Nanobody Substitutions Against a DUF4936 Domain-Containing Protein

The target is a DUF4936 domain-containing protein from Neisseriales, and the binder is a nanobody. Residues are numbered sequentially along each chain.

Target sequence: MTHSLYLYYQVAVPDARLYQTVQALQQELCARCGVSARLLRRRDDPTTWMEVYEGIADDAVFAATLAEAEQRHSIAALSGPRHAEWFQPLDEAGPEP

Starting design: QVQLQESGGGLVQAGGSLRLSCAASGTTSSDYNAGWYRQAPGKERELVASILSNGRTNYADSVKGRFTISRDNAKNTVYLQMNSLKPEDTAVYYCAVAVLVDKRYGEIEAYWGQGTQVTVSS

Predicted complex (target, then binder):
């Protein structure tokens, strides 16, 4: 079973460096941790960006790796405060009718 | 076309206060997001504070409790009140605004001021 991390923040004013920095951060995390990553924007509030990481096998290892990489890229200086929410797959018995 | 004029920078002793102003012209609407950014020598520009058109605010951890962003819609002006200033707050401060030009596609146009120097001496 793998977990997912949804990490969001408010980008009140776009900065071209933020998009490039997130891409570099996500490429690094994909290479180091074997996760898949996406960058999304909330449809009804385009100032809300969300980084999505899926396929996380070890939450503590990924969180430590992410924190170290965020510091090296100085991403909080571009994104502002970053908010993380952890998710796991729902336990289902089968499709609902 | 939105144009921004910053003012209020200068030299101040540590522990002092300054208020930065950013007057926006070229729009008659207050339906924009705004932010203050700063760049110290040899460092990358960083977010200091932001305020959305709906009034929600965000602050960098390094300035929480000391800085306050606000706006006056009648004057079309965004403010940054900086209290308890420290030498590490020394930087060029930039005002920026973003206007949503196409909500269906999330197209945003951003406008930046030329910057105002803030120097905090110890």
């Amino acid at each position: 079973m793998t977990h997912s991390l949804y990490l969001y923040y408010q980008v009140a004013v776009p900065d071209a460096r933020l998009y490039q920095t997130v891409q570099a951060l996500q490429q690094e995390l994909c290479a180091r941790c074997g996760v898949s990553a996406r960058l999304l924007r909330r449809r009804d509030d385009p100032t809300t960006w969300m980084e999505v990481y899926e396929g996380i096998a070890d939450d503590a290892v990924f969180a430590a790796t992410l924190a170290e990489a965020e510091q090296r890229h100085s991403i909080a200086a571009l994104s502002g405060p970053r908010h993380a929410e952890w998710f796991q797959p729902l336990d289902e018995a089968g499709p609902e009718p | 076309q939105v144009q921004l004029q910053e003012s209020g920078g200068g030299l101040v002793q540590a522990g002092g206060s300054l208020r930065l102003s950013c007057a926006a012209s070229g729009t008659t609407s207050s339906d924009y997001n705004a932010g203050w950014y700063r760049q110290a020598p040899g460092k990358e520009r960083e977010l200091v504070a932001s305020i959305l058109s709906n009034g929600r605010t965000n602050y960098a951890d390094s300035v929480k409790g000391r800085f306050t962003i606000s706006r006056d819609n009648a004057k079309n002006t965004v403010y940054l009140q900086m209290n308890s200033l420290k030498p590490e707050d020394t930087a060029v401060y930039y005002c920026a605004v973003a206007v949503l030009v196409d909500k269906r596609y999330g197209e945003i146009e951003a406008y930046w001021g030329q910057g105002t120097q803030v120097t905090v001496s110890s």

Every structure and every outcome below is computed: a model generated the interfaces and the binding effects were predicted by scoring them, so nothing here was measured.

Trial 1. Is D102N expected to increase the affinity of the binder for the target? D102 sits in the binder's CDR3 loop, and in the starting design it has no lasting contact with the target. The substitution swaps a negatively charged side chain for a neutral one of similar size.
Prediction: No; no real change is expected. N102 also stays clear of the target. With no contact before or after, the charge probably has little to act on here. The starting design remains the best design so far.

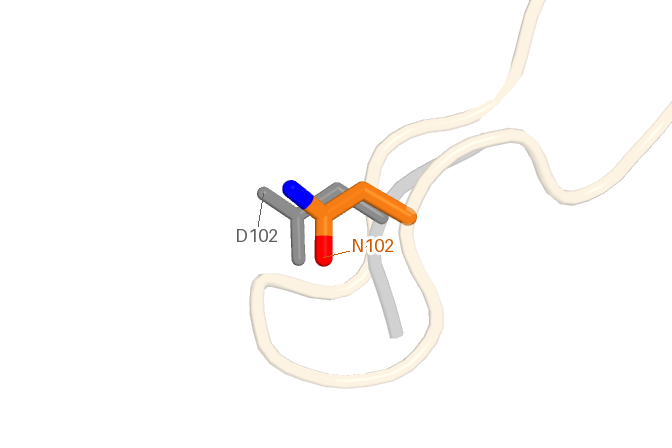
D102N, with the old side chain gray and the new one orange; the target's residues are blue in these close-ups, but none is close enough to be drawn here. Dashes in these pictures mark polar contacts in a single prediction; the text follows the consensus of the predictions, so the two can differ.

Trial 2. Could R56M cost the binder some of its predicted grip on the target? R56 is in the binder's CDR2, where it lightly touches the target's Q10. The substitution replaces a long, positively charged side chain with a long, uncharged, greasy one.
Prediction: Yes, the grip loosens. The model doesn't place M56 reliably, so its new contacts can't be read. A likely reason is that arginine can hydrogen-bond to a polar neighbor such as the target's Q10, while methionine's side chain is poorly suited to that. R56 stays.

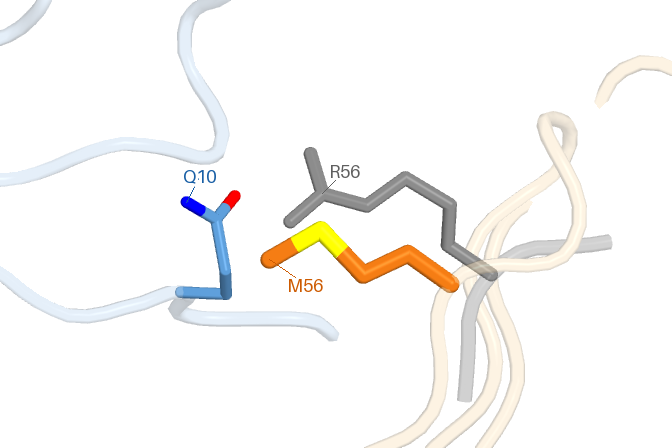
R56M beside the target's Q10.

Trial 3. Does the R56D, N58S variant show enhanced predicted affinity over the best design so far? Both residues are in the binder's CDR2, and both lightly touch the target's Q10. One substitution turns a positive charge into a negative one; the other shortens a polar side chain.
Prediction: No, diminished. Neither new residue is placed with confidence, so the contacts offer no explanation. Both new side chains are shorter than the old ones, which may leave less reach toward the target. Because the two changes came together, the drop can't be assigned to either. The starting design is still the one to beat.

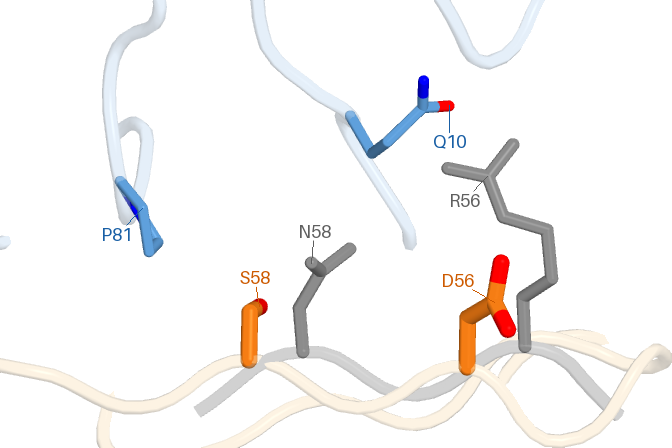
R56D and N58S near the target's Q10 and P81.

Trial 4. What does A34M do to the predicted strength of the complex? A34 is in the binder's CDR1 and makes slight contact with the target's A12 and V13. Methionine is much larger than alanine.
Prediction: Weakens it. The model gives no dependable position for M34, so its contacts remain unknown. The extra bulk may be hard to accommodate at this spot, though that is only an inference from size. A34 is kept.

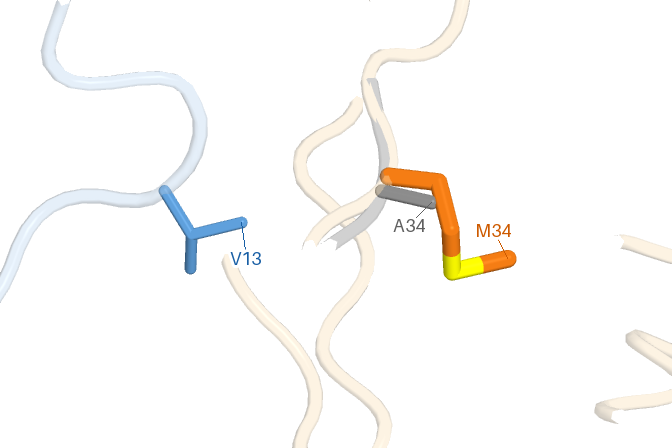
A34M beside the target's V13.

Trial 5. I'm worried N58Q might wreck the predicted binding. Should I be? N58, in the binder's CDR2, only grazes the target's Q10. Glutamine carries the same amide group as asparagine on a side chain one carbon longer.
Prediction: No, it should enhance it. The side chain of Q58 hydrogen-bonds to the backbone of the target's Q10 and also rests against the target's P81. The added length plausibly lets the same polar group reach a partner that asparagine only brushed. N58Q is carried forward and becomes part of the best design so far.

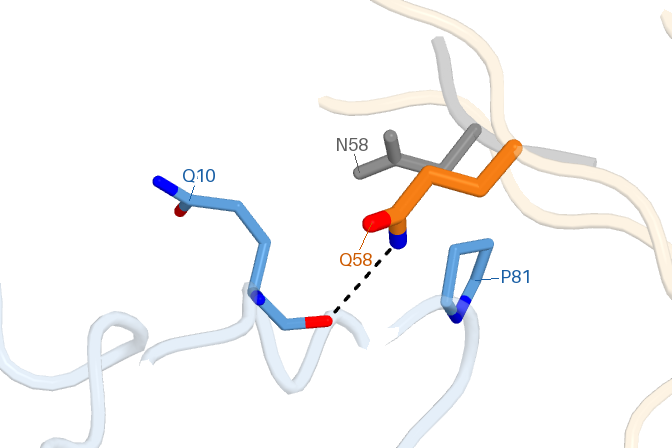
N58Q with the target's Q10 and P81.

Trial 6. Is L100Q expected to increase the affinity of the binder for the target? L100 is in the binder's CDR3 and has a marginal contact with the target's P46. The substitution exchanges a greasy side chain for a polar one.
Prediction: No; the affinity is expected to stay about the same. Q100 has the same marginal contact with P46. Where a side chain contributes so little contact, its polarity probably matters little too. The design carrying Q58 stays in front, with L100 unchanged.

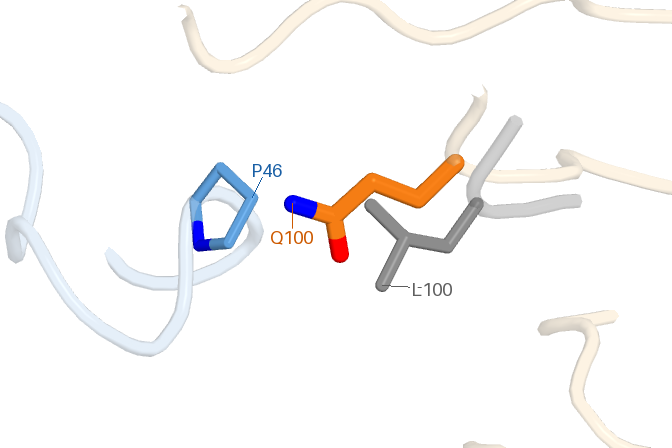
L100Q beside the target's P46.

Trial 7. Could N33V cost the binder some of its predicted grip on the target? N33 is in the binder's CDR1. Its side chain hydrogen-bonds to the backbone of the target's A12 and lies against that same residue. Valine is similar in size but entirely nonpolar.
Prediction: Yes, the grip loosens by a large margin. V33 has no trustworthy modelled position, so there are no new contacts to compare. A purely hydrophobic side chain seems ill-suited to this position, even though the target's A12 is itself nonpolar. N33 is retained.

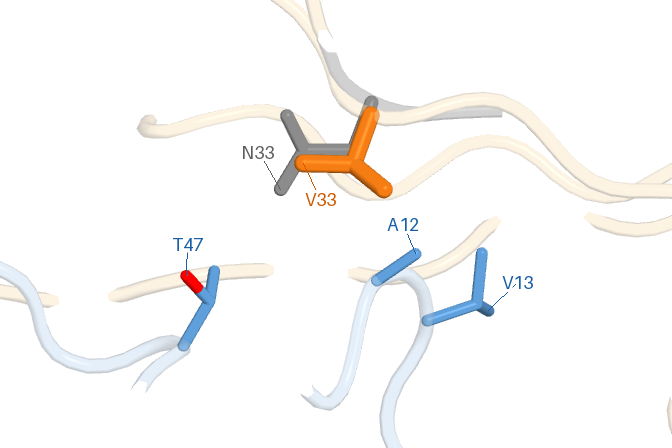
N33V, laid onto the earlier design's pose, near the target's A12, V13 and T47.

Trial 8. Does the Q58Y variant show enhanced predicted affinity over the best design so far? Q58 is the CDR2 residue gained in trial 5. Its side chain hydrogen-bonds to the backbone of the target's Q10, and it leans on the target's P81. Tyrosine brings a bulky aromatic ring in place of a slimmer, flexible amide.
Prediction: No, greatly diminished. The model can't settle on a placement for Y58, so the fate of both contacts is unclear. The ring may simply be too bulky or too rigid for a site that glutamine fills. Q58 stays.

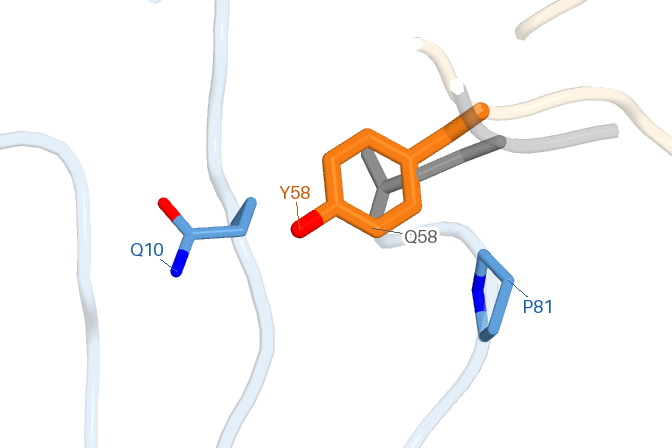
Q58Y beside the target's Q10 and P81.

Trial 9. What does N33I do to the predicted strength of the complex? N33 in the binder's CDR1 still hydrogen-bonds through its side chain to the backbone of the target's A12 and packs against it. Isoleucine is nonpolar and somewhat larger.
Prediction: Weakens it, and by a lot. I33 isn't confidently placed, which leaves the contacts silent on the cause. As with valine, a bulky hydrophobic side chain appears poorly tolerated here. The best design so far keeps N33.

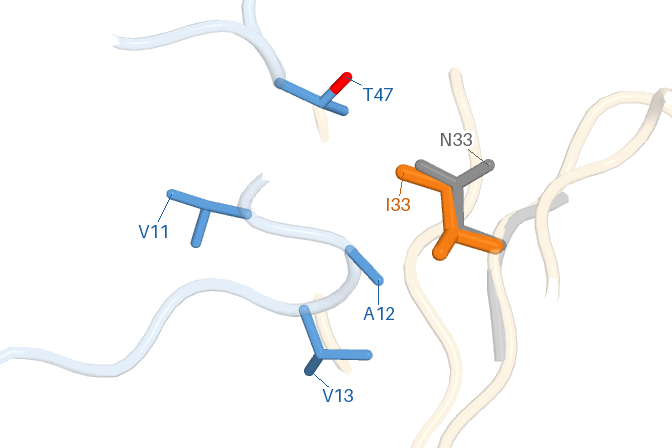
N33I, laid onto the earlier design's pose, near the target's V11, A12, V13 and T47.

Trial 10. I'm worried L52F and G106L, made together, might wreck the predicted binding. Should I be? L52, in the binder's CDR2, packs against the target's Q10 and A12. G106, in CDR3, has no side chain and makes only slight contact with the target's R41 and P46.
Prediction: No, they should enhance it, and by a large margin. F52 keeps its contacts with Q10 and A12 and adds the target's V11 and T47, while L106 packs against the target's D44 and P46. Both substitutions supply more nonpolar surface, a plausible source of the gain, but nothing here separates their shares. Both are carried forward.

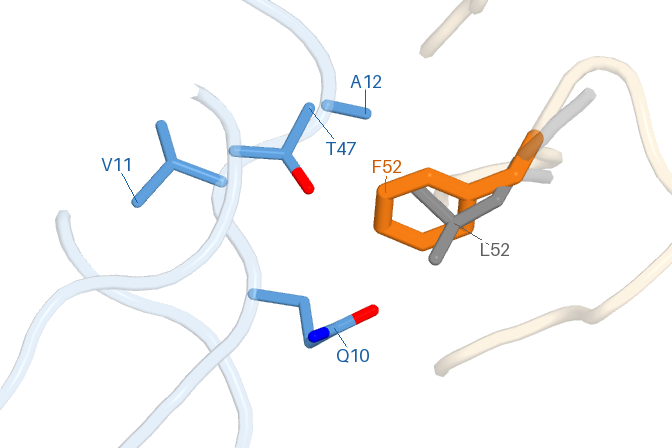
L52F with the target's Q10, V11, A12 and T47.

Trial 11. Is A98M expected to increase the affinity of the binder for the target? A98 is in the binder's CDR3, where its small side chain packs against the target's V13. Methionine is longer and also nonpolar.
Prediction: No; a decrease is expected. M98 keeps V13 and even adds contact with the target's P14, so the contacts alone don't explain the loss. One possibility is that the larger side chain fits only at some cost to its surroundings. A98 is kept.

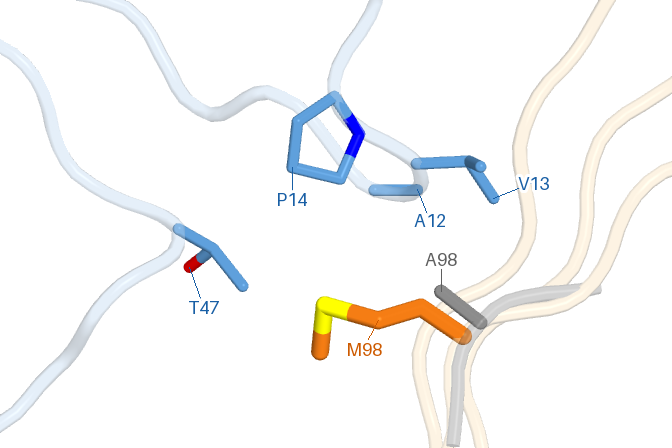
A98M near the target's A12, V13, P14 and T47.

Trial 12. Could S50M and Y105K together cost the binder some of its predicted grip on the target? S50, in the binder's CDR2, grazes the target's A12. Y105, in CDR3, grazes the target's R41.
Prediction: Yes, the grip loosens. M50 now packs against A12, and K105 still only grazes R41. Elsewhere, F52 loses the target's T47, R56 no longer packs on the target's Q10, and Q58 gives up its hydrogen bond to Q10's backbone. Those losses plausibly outweigh the local gain, but which substitution causes them can't be told. Neither is kept.

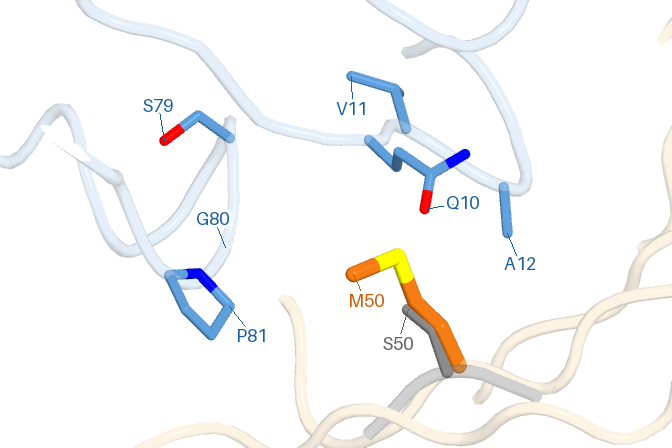
S50M near the target's Q10, V11, A12, S79, G80 and P81.

Trial 13. Does the G35S variant show enhanced predicted affinity over the best design so far? G35 is in the binder's CDR1 and, lacking a side chain, has only slight contact with the target's V13. Serine adds a small polar side chain.
Prediction: Yes, enhanced. S35 now packs against V13. The framework residue Y37 gains packing on the target's D15 and a side-chain hydrogen bond to its backbone, and L106 gains a backbone hydrogen bond to the target's R41. In exchange, R56 loses its packing on the target's Q10, and A110 loses the target's P14. A small side chain probably fills space here without crowding its neighbors. G35S is carried forward.

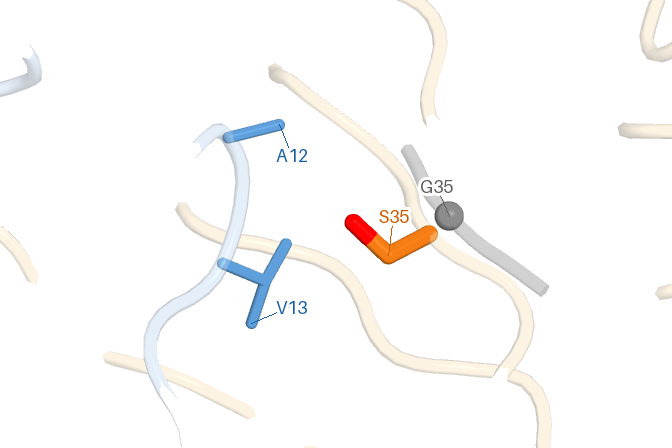
G35S with the target's A12 and V13.

Trial 14. What do L106V and I108D, made together, do to the predicted strength of the complex? Both positions are in the binder's CDR3. L106 makes a backbone hydrogen bond to the target's R41 and packs on the target's R41, D44 and P46. I108 packs on the target's P14 and P46.
Prediction: They weaken it. V106 keeps only P46, and D108 is left with a slight touch on P14. N33 regains a side-chain hydrogen bond to the backbone of the target's A12, but Y37 loses its hydrogen bonds to the backbones of V13 and D15, along with its packing on D15. Less nonpolar surface beside the target's prolines is a plausible cause, though the two changes can't be separated. L106 and I108 remain.

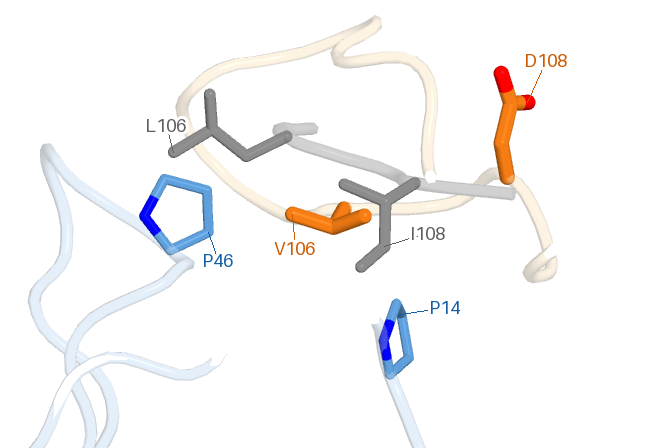
L106V and I108D, with the old binder laid onto the new pose, near the target's P14 and P46.

Trial 15. I'm worried N33L and A96T, made together, might wreck the predicted binding. Should I be? N33, in the binder's CDR1, packs on the target's A12, and A96, in CDR3, packs on the target's V13. The pair puts a larger greasy side chain at 33 and a larger, partly polar one at 96.
Prediction: Yes, binding is predicted to worsen sharply. Neither new residue has a reliable modelled position. The poor showing of hydrophobic side chains at 33 may be repeating itself, but A96T could also contribute, and this trial can't divide the blame. Both original residues are kept.

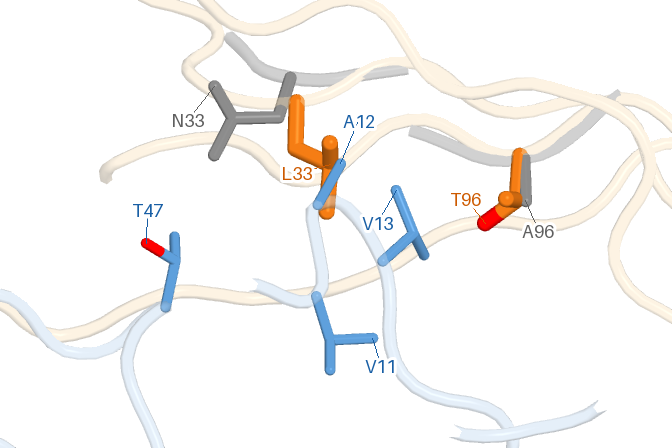
N33L and A96T, laid onto the earlier design's pose, near the target's V11, A12, V13 and T47.

Trial 16. Is A98V expected to increase the affinity of the binder for the target? A98, in the binder's CDR3, packs on the target's V13. Valine is still nonpolar and only modestly larger.
Prediction: No; a large decrease is expected. V98 still packs on V13, but S35 loses that same target residue, and Y37 loses both its packing on the target's D15 and its hydrogen bond to D15's backbone. Added bulk at 98 may disturb neighboring contacts. A98 stays.

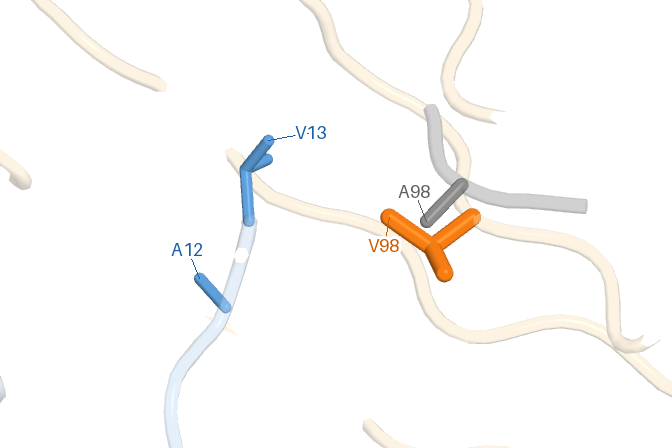
A98V beside the target's A12 and V13.

Trial 17. Could N33I cost the binder some of its predicted grip on the target? This substitution was tried in trial 9, before F52, L106 and S35 were in place. In the best design so far, N33 packs on the target's A12, with no steady hydrogen bond to it.
Prediction: Yes, the grip loosens greatly. I33 again lacks a confident placement. The changed surroundings don't rescue it, which fits the idea that a bulky hydrophobic side chain is unwelcome here. N33 is kept.

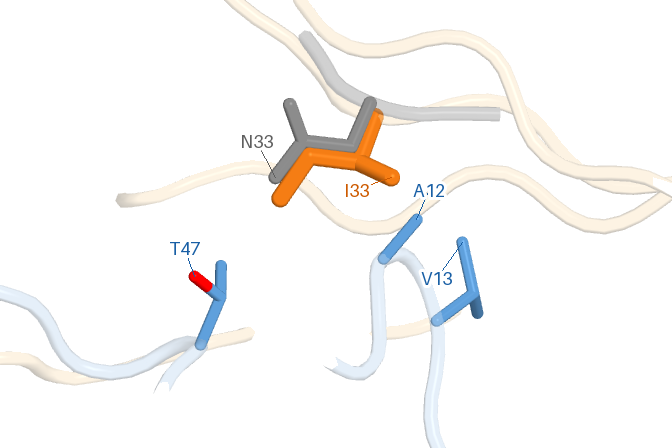
N33I, laid onto the earlier design's pose, near the target's A12, V13 and T47.

Trial 18. Does the D31E variant show enhanced predicted affinity over the best design so far? D31 is in the binder's CDR1 and has no lasting contact with the target. Glutamate keeps the negative charge and is one carbon longer.
Prediction: No, comparable. E31 makes no steady contact either, although I108 loses its packing on the target's P14. Keeping the same charge away from the target probably changes little. The design with S35 still leads.

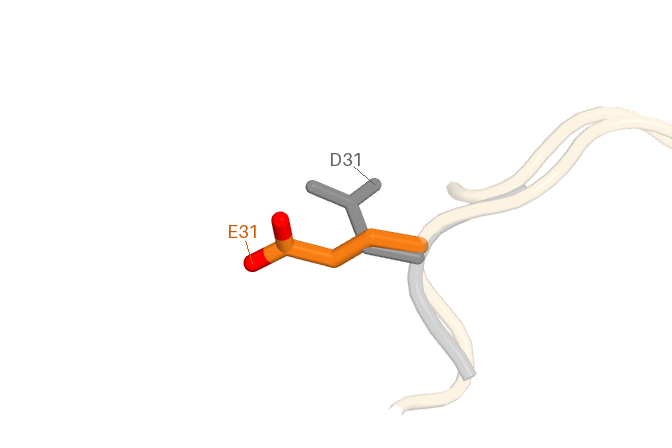
D31E, with no target residue close enough to be drawn.

Trial 19. What does N33G do to the predicted strength of the complex? N33, in the binder's CDR1, packs on the target's A12. Glycine removes the side chain altogether.
Prediction: Nothing notable. G33 only skims the target's A12 and V13. Y32 gains the target's P46, Y105 gains a backbone hydrogen bond to R41, and A110 gains P14, while S35 loses V13 and Y37 loses its hydrogen bonds to the backbones of V13 and D15. These gains and losses may roughly cancel. The best design so far keeps N33.

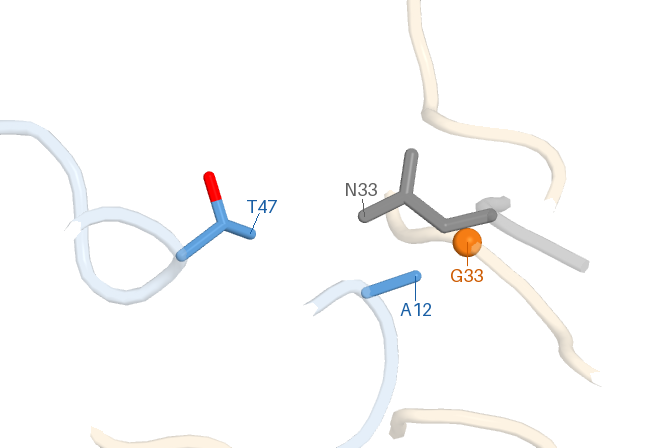
N33G beside the target's A12 and T47.

The overall best is the design from trial 13. It differs from the start by N58Q, L52F, G106L and G35S, and its predicted binding is far stronger than the starting design's.

Final design: QVQLQESGGGLVQAGGSLRLSCAASGTTSSDYNASWYRQAPGKERELVASIFSNGRTQYADSVKGRFTISRDNAKNTVYLQMNSLKPEDTAVYYCAVAVLVDKRYLEIEAYWGQGTQVTVSS

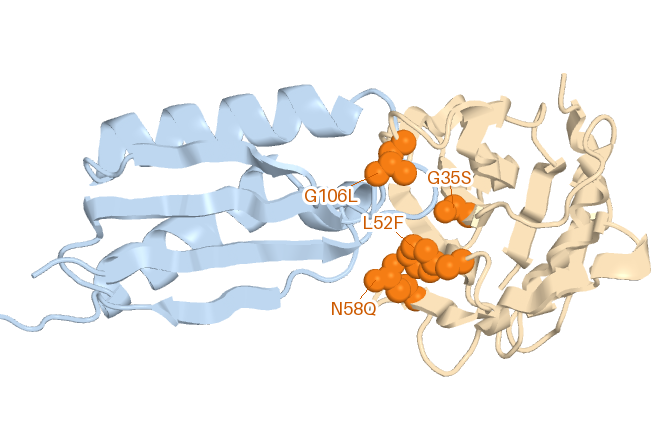
The whole final complex, with the target pale blue, the binder pale orange and the side chains that differ from the start shown as orange spheres.

What this target wants from a binder

The predictions favor a snug, mostly nonpolar fit against the target's loop at V11 to P14, with polar and charged contacts around it. At 52, a broad aromatic side chain reaches Q10, V11, A12 and T47; at 106, leucine covers R41, D44 and P46. Those two arrived together, so their shares of the large predicted gain are unknown. I108 adds nonpolar contact with P14 and P46, and the one trial that replaced it, alongside L106, came out worse.

Close to V13, small side chains do best. Serine at 35 is favored over glycine, and alanine at 98 over methionine or valine. Alanine at 34 is favored over methionine. At 33, asparagine and glycine rank alike, while valine and isoleucine are far worse, as is leucine when paired with A96T. The advice there is to avoid bulky hydrophobic side chains, not to insist on an amide.

At the edge near Q10 and P81, position 58 favors glutamine: asparagine ranks lower and tyrosine far lower. Position 56 favors arginine over methionine, and in the final model R56 hydrogen-bonds to Q10.

The framework contributes too, though none of these residues was varied, so their importance is inferred from contacts alone. E44 pairs with the target's R17, R45 pairs with D15 despite lying near the like-charged R17, L47 makes a backbone hydrogen bond to A77, and Y37 bonds through its side chain to the backbones of V13 and D15.

Positions 31, 100 and 102 tolerated the single substitutions tried, so they offer little predicted leverage. Finally, an added contact is no guarantee: M98 and M50 each gained one in variants that were predicted to bind less well. Check what a larger side chain does to its neighbors before counting what it touches.